Scientist: The target is a DUF2147 domain-containing protein from Alphaproteobacteria: MKISLLRSSVAIAGLLAFTVTASAASPFGTWKRPDGSTAKVSDCGGKMCGVVTSGKKSGFKMFKGIPKTGANTWAGDMWHPKMGSWMTFNGTVKLSGNQLSVKGCAIGKSMCDSETWTR

The starting binder is an antibody Fv: VH: QVQLVQSGAEVKKPGASVKVSCKASGYTFAEVLINWVRQATGQGLEWMGWIGHDPDSTGYAQKFQGRVTMTRNTSISTAYMELSSLRSEDTAVYYCARLDLKGKRLYLQYWGQGTTVTVSS VL: QSVLTQPPSVSAAPGQKVTISCSGSSSNIGSNAVSWYQQLPGTAPKLLIYDNNTRPSGIPDRFSGSKSGTSATLGITGLQTGDEADYYCGTYGLSSNFGFVFGGGTKLTVL

Modelled complex:
Amino acid sequence: MKISLLRSSVAIAGLLAFTVTASAASPFGTWKRPDGSTAKVSDCGGKMCGVVTSGKKSGFKMFKGIPKTGANTWAGDMWHPKMGSWMTFNGTVKLSGNQLSVKGCAIGKSMCDSETWTR
Amino acid sequence: QVQLVQSGAEVKKPGASVKVSCKASGYTFAEVLINWVRQATGQGLEWMGWIGHDPDSTGYAQKFQGRVTMTRNTSISTAYMELSSLRSEDTAVYYCARLDLKGKRLYLQYWGQGTTVTVSS
Amino acid sequence: QSVLTQPPSVSAAPGQKVTISCSGSSSNIGSNAVSWYQQLPGTAPKLLIYDNNTRPSGIPDRFSGSKSGTSATLGITGLQTGDEADYYCGTYGLSSNFGFVFGGGTKLTVL
Repeated sequence: MKISLLRSSVAIAGLLAFTVTASAASPFGTWKRPDGSTAKVSDCGGKMCGVVTSGKKSGFKMFKGIPKTGANTWAGDMWHPKMGSWMTFNGTVKLSGNQLSVKGCAIGKSMCDSETWTR
Repeated sequence: QVQLVQSGAEVKKPGASVKVSCKASGYTFAEVLINWVRQATGQGLEWMGWIGHDPDSTGYAQKFQGRVTMTRNTSISTAYMELSSLRSEDTAVYYCARLDLKGKRLYLQYWGQGTTVTVSS
Repeated sequence: QSVLTQPPSVSAAPGQKVTISCSGSSSNIGSNAVSWYQQLPGTAPKLLIYDNNTRPSGIPDRFSGSKSGTSATLGITGLQTGDEADYYCGTYGLSSNFGFVFGGGTKLTVL
């Protein structure tokens, strides 16, 4: 039996498997907001959903299915817990390591806020 | 027509509290933010905070945090600003001003006539 | 000390032009639309310009606004004695409280 073929095949397969594993950086899970509250970010039909999970605003939906717009970027309509569901923000979420940048302005480029969420 | 009508002038002693009202017509609080702005004699405008569509929807300037409370009574379309532990430097004209969420008018478009609060010993 | 810096006063003769500056930072003027307010003596403030350069209905076109970087400018041409007032810039500032900030105000004298 030729042993050299088995050694070459295992090494090549192992190296290829390790080069594909950059997917560990996911935006989904629980994040801590700057005010000390938490939010859960989840996949909802291939989009991003986000809901506050602690504090007085627990249950408030900040993202209701925003699409991915770049490698680590999502953008679309968002809502801020302090403003309630009446004020729509045009916002962007960007993943960078263990930080989630959440930025947005109300329509008309007014009333802007920016948060960095951590985990 | 949008009108903001404020309560009358107040004279208070140091250490007291004052509660100013702002009655609005032609809308519900679900659609507006009521901002409070004060102006001491010969001084500029100073933003104090806002109250919005639900009871815990407020934002206060850090300078007033712990001394100011903004509330509302939606059944009579009235917002309130209460300032406690008054000092002579709180002597000012207090304005309410409206920001219209539904109309996307995210600036202080409509102003009340002002309420003079005098704090003297 | 105001977060937004305006000159304390400006003056010019009737028919002339003035500009009033408003200087802020990337976290306020740099990120948010600017509005301008006119306060005539003894009256409540009145909205003059919104969204940097837009006039509400009823404001004559001799009032103009602009924004560049972290600064905004109010322009008034064809000055009239009735333009004598205090002028304030305002914008949304830093923070999750959605705080509004005013400039220190500029007294316009028409001589």

What does the site look like?

Colleague: It has a hydrophobic patch of M83, W86, M87, I107 and M111. Residues labelled VH or VL are the antibody's, numbered sequentially along each chain, and unlabelled ones are the target's. VH L33 and VH W50 cover M83, CDR-H3 reaches M87 and I107, and CDR-L1 hydrogen-bonds to the target's backbone. VL F98 sits among H80, K82, M83, F89, M111 and D113. All structures and outcomes here are computed rather than measured, so they may be mistaken.

Scientist: What happens with VL Y92→W and VL S96→D, in CDR-L3?

Colleague: That mutant is inferior by the score. Originally VL Y92 rests on M111, and VL S96 grazes K82 and D113. The mutant cannot be placed reliably, so its contacts offer no explanation.

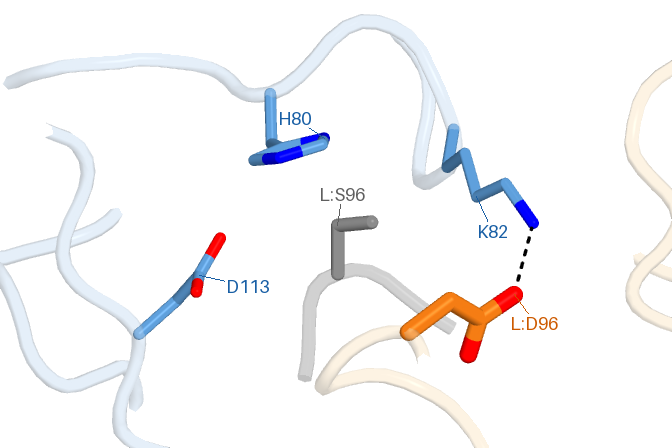
VL S96→D near H80, K82 and D113, with the old side chain gray, the new one orange and target residues blue. Only one of the repeated predictions is pictured each time, with dashes for its possible hydrogen bonds; the description keeps to bonds found in a majority of the models.

Scientist: And VH H53→T with VL A33→G?

Colleague: Also inferior. VH H53, in CDR-H2, lies against W86, while VL A33, in CDR-L1, pairs backbone to backbone with K109. Smaller side chains might lose packing, but the new pose is too uncertain to tell.

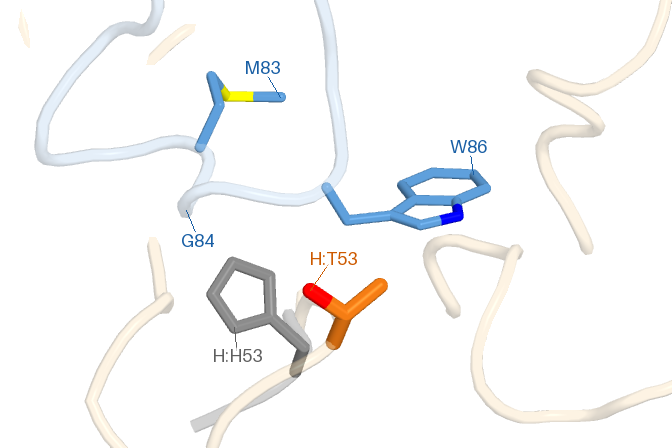
VH H53→T beside target M83, G84 and W86.

Scientist: How about VH S57→W and VL S96→E?

Colleague: By the score it is far inferior. VH S57 hydrogen-bonds to the K82 backbone, and tryptophan exchanges its small hydroxyl for a bulky ring. The glutamate could also repel D113. Without a dependable pose, both ideas are conjecture.

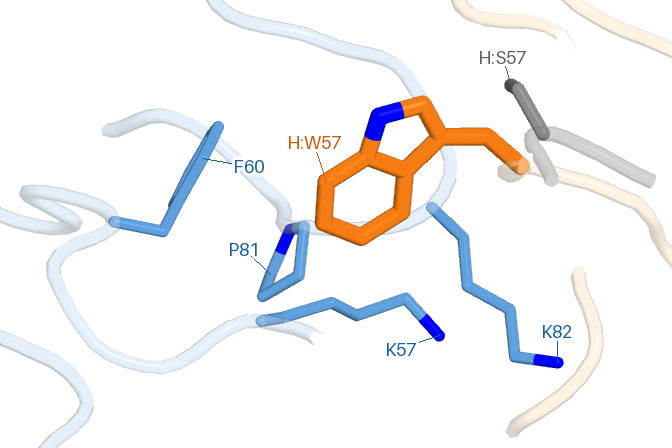
VH S57→W with target K57, F60, P81 and K82.

Scientist: Suppose VH S57→W comes with VL F98→D instead.

Colleague: The result is inferior, and the starting sequence remains the working design. No trustworthy pose emerges. Besides altering the serine, this puts a charge where an aromatic ring meets M83, F89 and M111, which is probably costly.

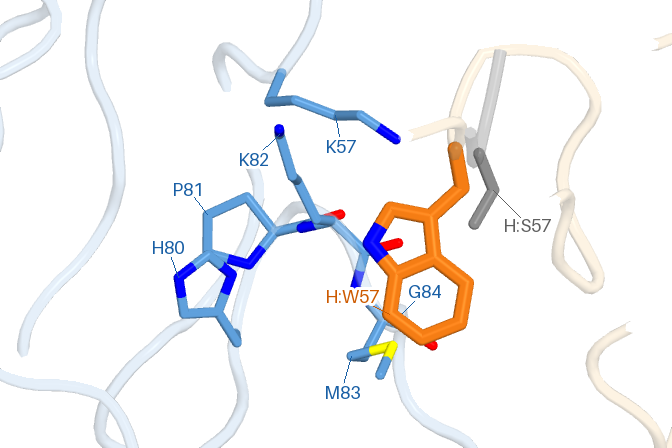
VH S57→W laid onto the earlier design's pose, near target K57, P81, K82 and M83.

Scientist: What of VH L108→G, VL Y92→W and VL L94→S?

Colleague: This mutant is far superior by the score and becomes the working design. The larger ring of VL W92 covers S110 as well as M111. VL S94 now brushes C112 and D113, while VH 108 has no stable contact either way. The pose shifts: VH K104 trades packing on I107 for a salt bridge with D77, VH L101 gains I107, VH L33 gains W86, and VH L106 leaves M111. Glycine may let CDR-H3 resettle, but no single replacement earns the credit, especially as VL W92 also appears in an inferior mutant.

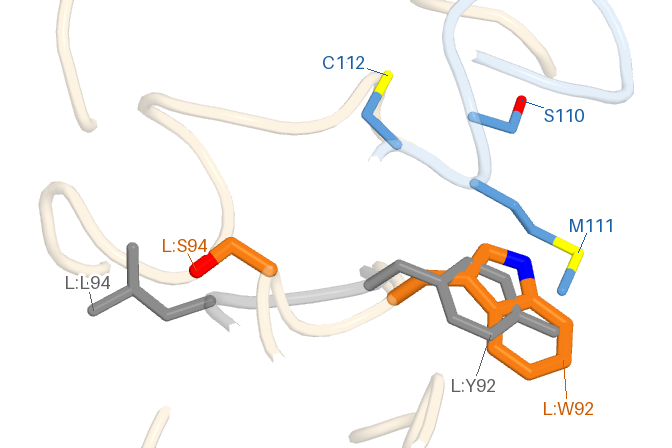
VL Y92→W and VL L94→S with target S110, M111 and C112.

Scientist: From there, VH L101→I and VH L106→I, in CDR-H3?

Colleague: The pair is inferior. VH 106 goes from grazing I107 to resting on it, but VH 101 loses M87 while keeping I107. VH L33 also loses M111, VH K104 loses T88, and VL N32 loses its hydrogen bond to C112. Branching nearer the backbone may disturb the loop's fit.

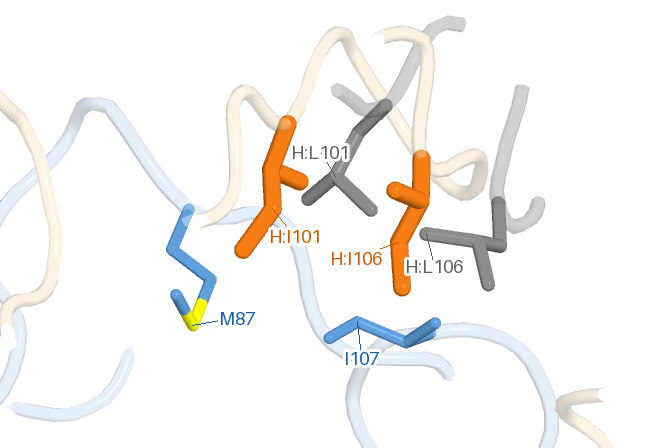
VH L101→I and VH L106→I with target M87 and I107.

Scientist: What do VH E31→P and VH V32→S do in CDR-H1?

Colleague: They give a superior mutant, and both carry forward. Before and after, VH 31 lies against W86 and VH 32 only skims it, so the contacts don't explain the gain. Proline might stiffen the loop and offer the indole a less polar neighbour.

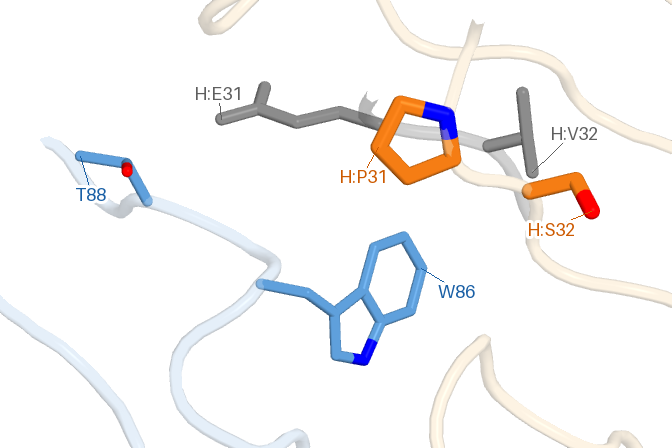
VH E31→P and VH V32→S near target W86 and T88.

Scientist: And VH H53→E with VL S96→D?

Colleague: About level by the score, so neither is kept. Glutamate still leans on W86, and VL 96 loses its faint contacts. VH D56 gains a salt bridge with K57, VH K104 loses a hydrogen bond to N90, and VH S57 switches from the backbone of K82 to that of M83. These changes may cancel.

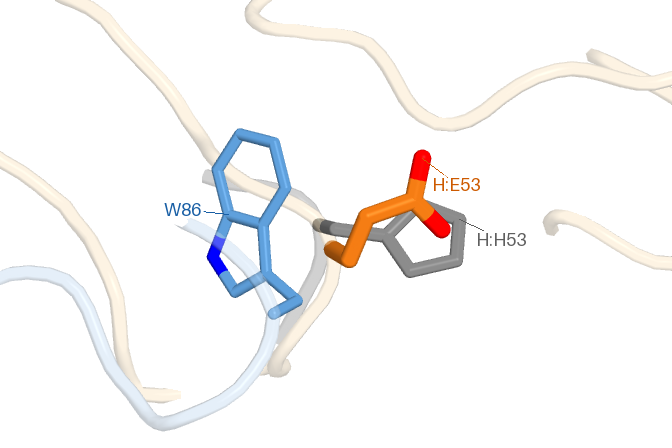
VH H53→E beside target W86.

Scientist: How does VH S32→G with VH L101→H fare?

Colleague: It is far inferior. VH 32 still skims W86, while histidine keeps leucine's contacts with W86 and I107 but drops M87. A polar ring probably suits this greasy patch poorly, though glycine could also loosen CDR-H1.

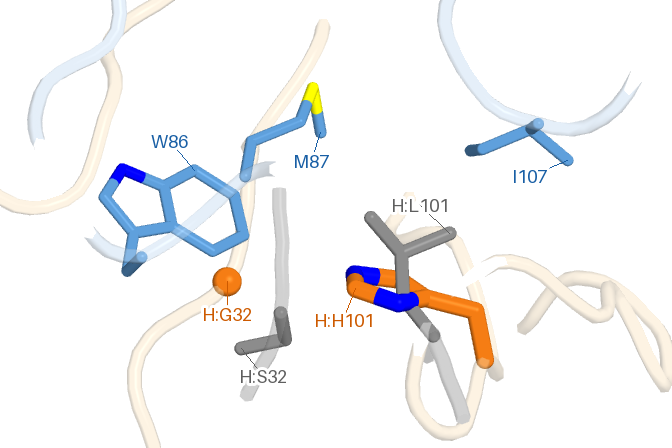
VH L101→H and VH S32→G with target W86, M87 and I107.

Scientist: Take VH S57→R, VH T58→A and VH L106→K together.

Colleague: The score puts that mutant as far inferior, and its placement is unresolved. In the working design, VH S57 and VH T58 both hydrogen-bond with K82, and VH L106 just reaches I107. Two added positive charges may be unwelcome at a site bearing K82 and K109.

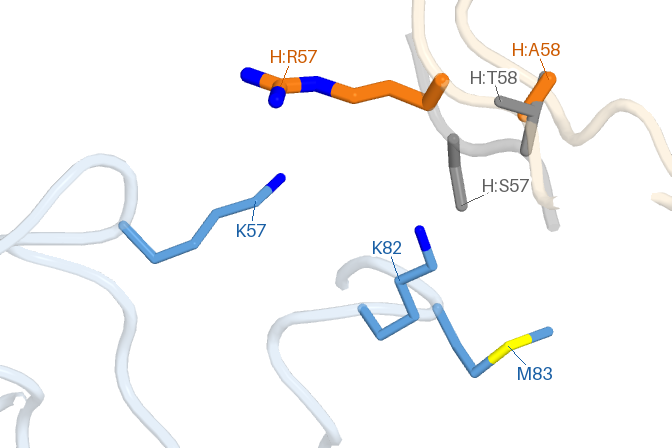
VH S57→R and VH T58→A laid onto the earlier design's pose, with target K57, K82 and M83.

Scientist: What about VH G52→F and VL S96→K?

Colleague: Inferior by the score. Where glycine hardly meets W86, phenylalanine contacts M83, W86 and M87, and some contacts form elsewhere. However, VH L33 and VH L101 both lose W86, VL N32 loses its bond to C112, and the lysine finds no lasting partner. The ring may simply displace useful packing.

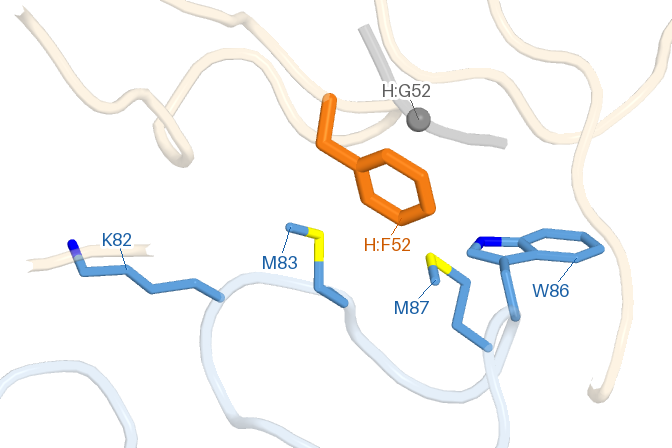
VH G52→F among target K82, M83, W86 and M87.

Scientist: And VL D51→P with VL F98→S?

Colleague: That combination is far inferior, with no reliable pose. VL D51, in CDR-L2, sits against G108 and hydrogen-bonds to the K109 backbone, which proline's side chain cannot do. Serine is unlikely to fill the space VL F98 occupies among H80, M83, F89 and M111. Either loss could be responsible.

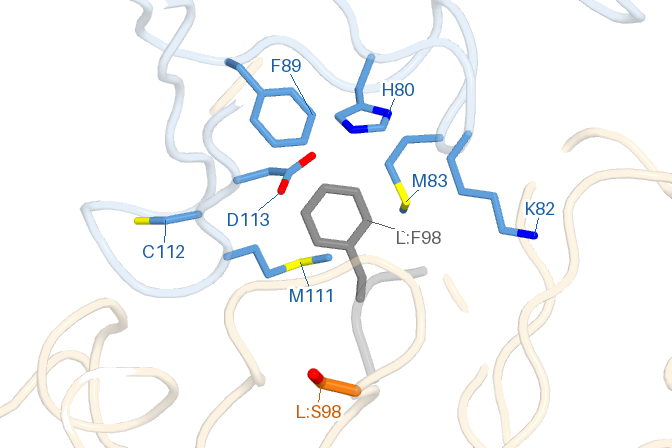
VL F98→S laid onto the earlier design's pose, with target H80, M83, F89, M111 and D113.

Scientist: What comes of VH L101→I, VH K104→R and VH L106→M?

Colleague: The score is essentially unchanged, and the working design stays. Isoleucine keeps W86, M87 and I107, and methionine grazes I107 as leucine does. Arginine reproduces lysine's salt bridge with D77, its packing on T88 and N90, and its hydrogen bonds to N90 and I107. Either long cation seems to serve.

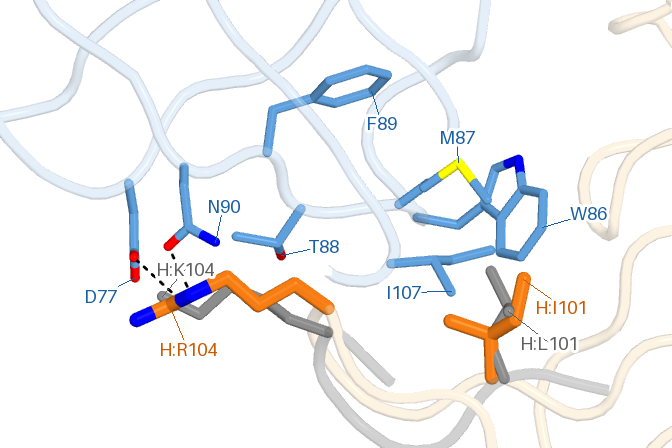
VH K104→R and VH L101→I with target D77, W86, M87, T88, N90 and I107.

Scientist: And VH L101→I paired with VL A33→G?

Colleague: This one is superior, and both replacements join the working design. VH 101 keeps the same partners. VL G33 gives up alanine's packing on K109 but retains the backbone bond. VL D51 now lies against K109 and gains a backbone hydrogen bond with S110, and VH G103 pairs with the T88 backbone, though VH L33 loses M111. Removing the methyl may allow a closer approach. Each replacement also occurs in an inferior mutant, so context appears to matter.

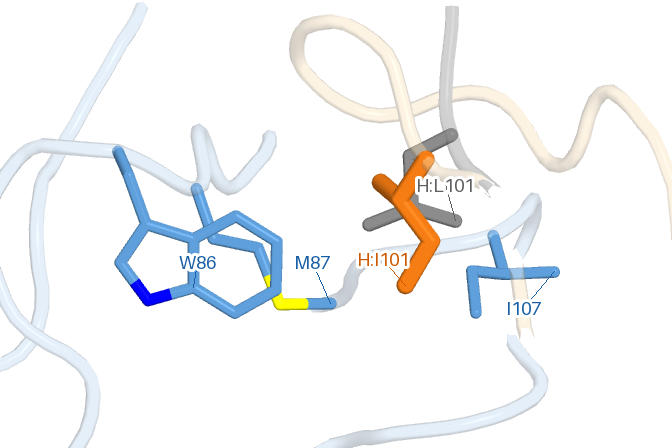
VH L101→I with target W86, M87 and I107.

Scientist: How about VH L106→Y and VL W92→M?

Colleague: Inferior to the working design. Tyrosine makes fuller contact with I107, but VH K104 loses its backbone bond to that residue. Methionine keeps M111 and loses S110, suggesting that tryptophan's broad face is useful, though the two effects can't be separated.

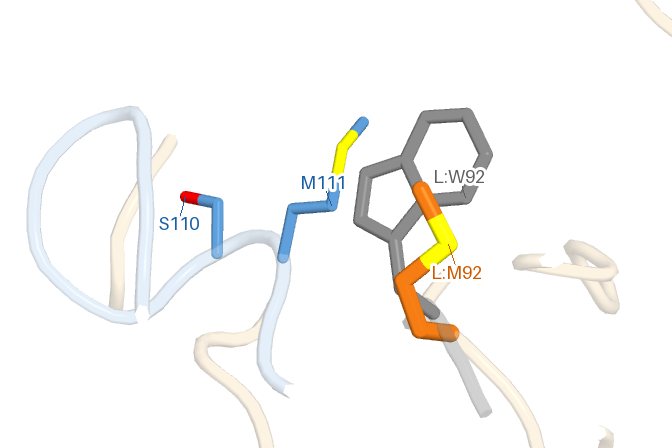
VL W92→M beside target S110 and M111.

Scientist: What does VH H53→Q with VL S96→D give?

Colleague: Roughly a tie, so it isn't adopted. Glutamine rests on W86 as histidine does, VL 96 loses its light touch on H80, K82 and D113, and VH D56 gains the salt bridge with K57. As with glutamate, a polar side chain long enough to reach W86 seems adequate.

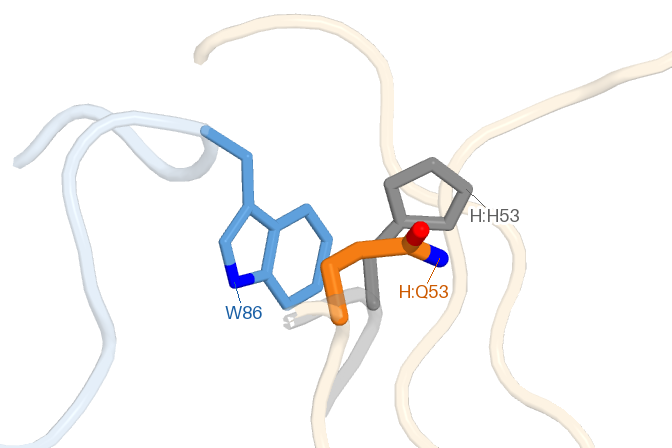
VH H53→Q beside target W86.

Scientist: And VH S32→Y, VL S94→V and VL N97→S?

Colleague: By the score, the mutant is inferior. VH 32 still skims W86 and VL 97 still skims K82, while VL 94 keeps a faint contact with D113 and loses one with C112. Such marginal changes don't explain the decline.

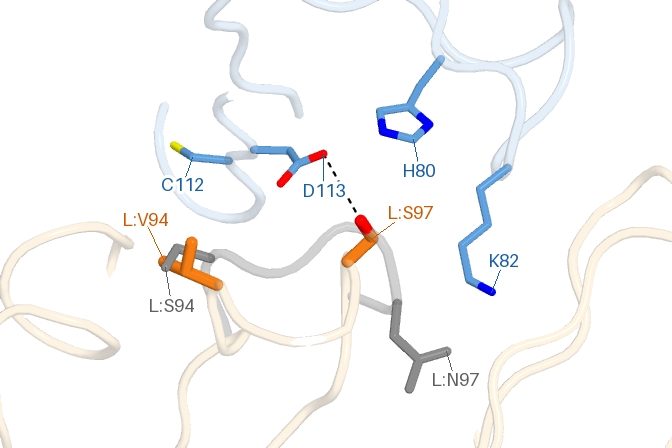
VL S94→V and VL N97→S near target H80, K82, C112 and D113.

Scientist: Which design is best overall?

Colleague: The one carrying VH E31→P, VH V32→S, VH L101→I, VH L108→G, VL A33→G, VL Y92→W and VL L94→S. It is far superior to the start by the score, and its interface is predicted with confidence: VH: QVQLVQSGAEVKKPGASVKVSCKASGYTFAPSLINWVRQATGQGLEWMGWIGHDPDSTGYAQKFQGRVTMTRNTSISTAYMELSSLRSEDTAVYYCARLDIKGKRLYGQYWGQGTTVTVSS VL: QSVLTQPPSVSAAPGQKVTISCSGSSSNIGSNGVSWYQQLPGTAPKLLIYDNNTRPSGIPDRFSGSKSGTSATLGITGLQTGDEADYYCGTWGSSSNFGFVFGGGTKLTVL

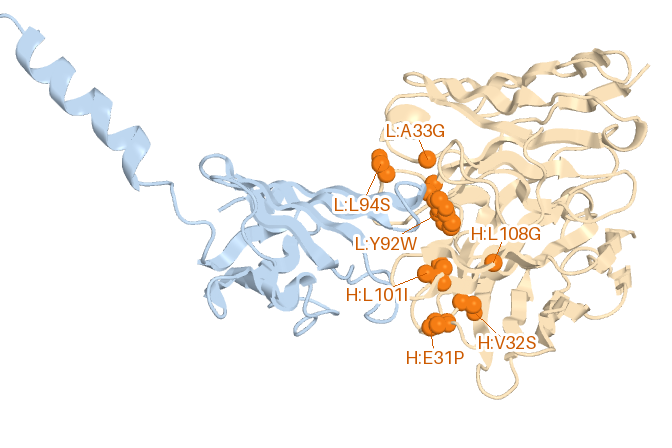
The whole final complex, with the target pale blue, the binder pale orange and side chains that differ from the start as orange spheres.

Scientist: So what does this target want from a binder?

Colleague: The predictions favor nonpolar cover for its hydrophobic patch. That means an aromatic ring at VL 98 among M83, F89 and M111, tryptophan at VL 92 over S110 and M111, and leucine or isoleucine at VH 101 spanning W86, M87 and I107. VH P31, VH L33 and VH W50 complete the packing around M83 and W86, and VH 53 accepts histidine, glutamine or glutamate.

Around that patch, they favor lysine or arginine at VH 104 for D77, and hydrogen bonds to the target's backbone from VH S57, VH G103, VL N32, VL G33 and VL D51.

They disfavor mutants with bulk at VH 52 or VH 57, histidine at VH 101, proline at VL 51, or small polar residues at VL 98. Those replacements all come with others, so individual blame is an inference. Added packing is not expected to improve binding when it comes at the cost of existing backbone hydrogen bonds.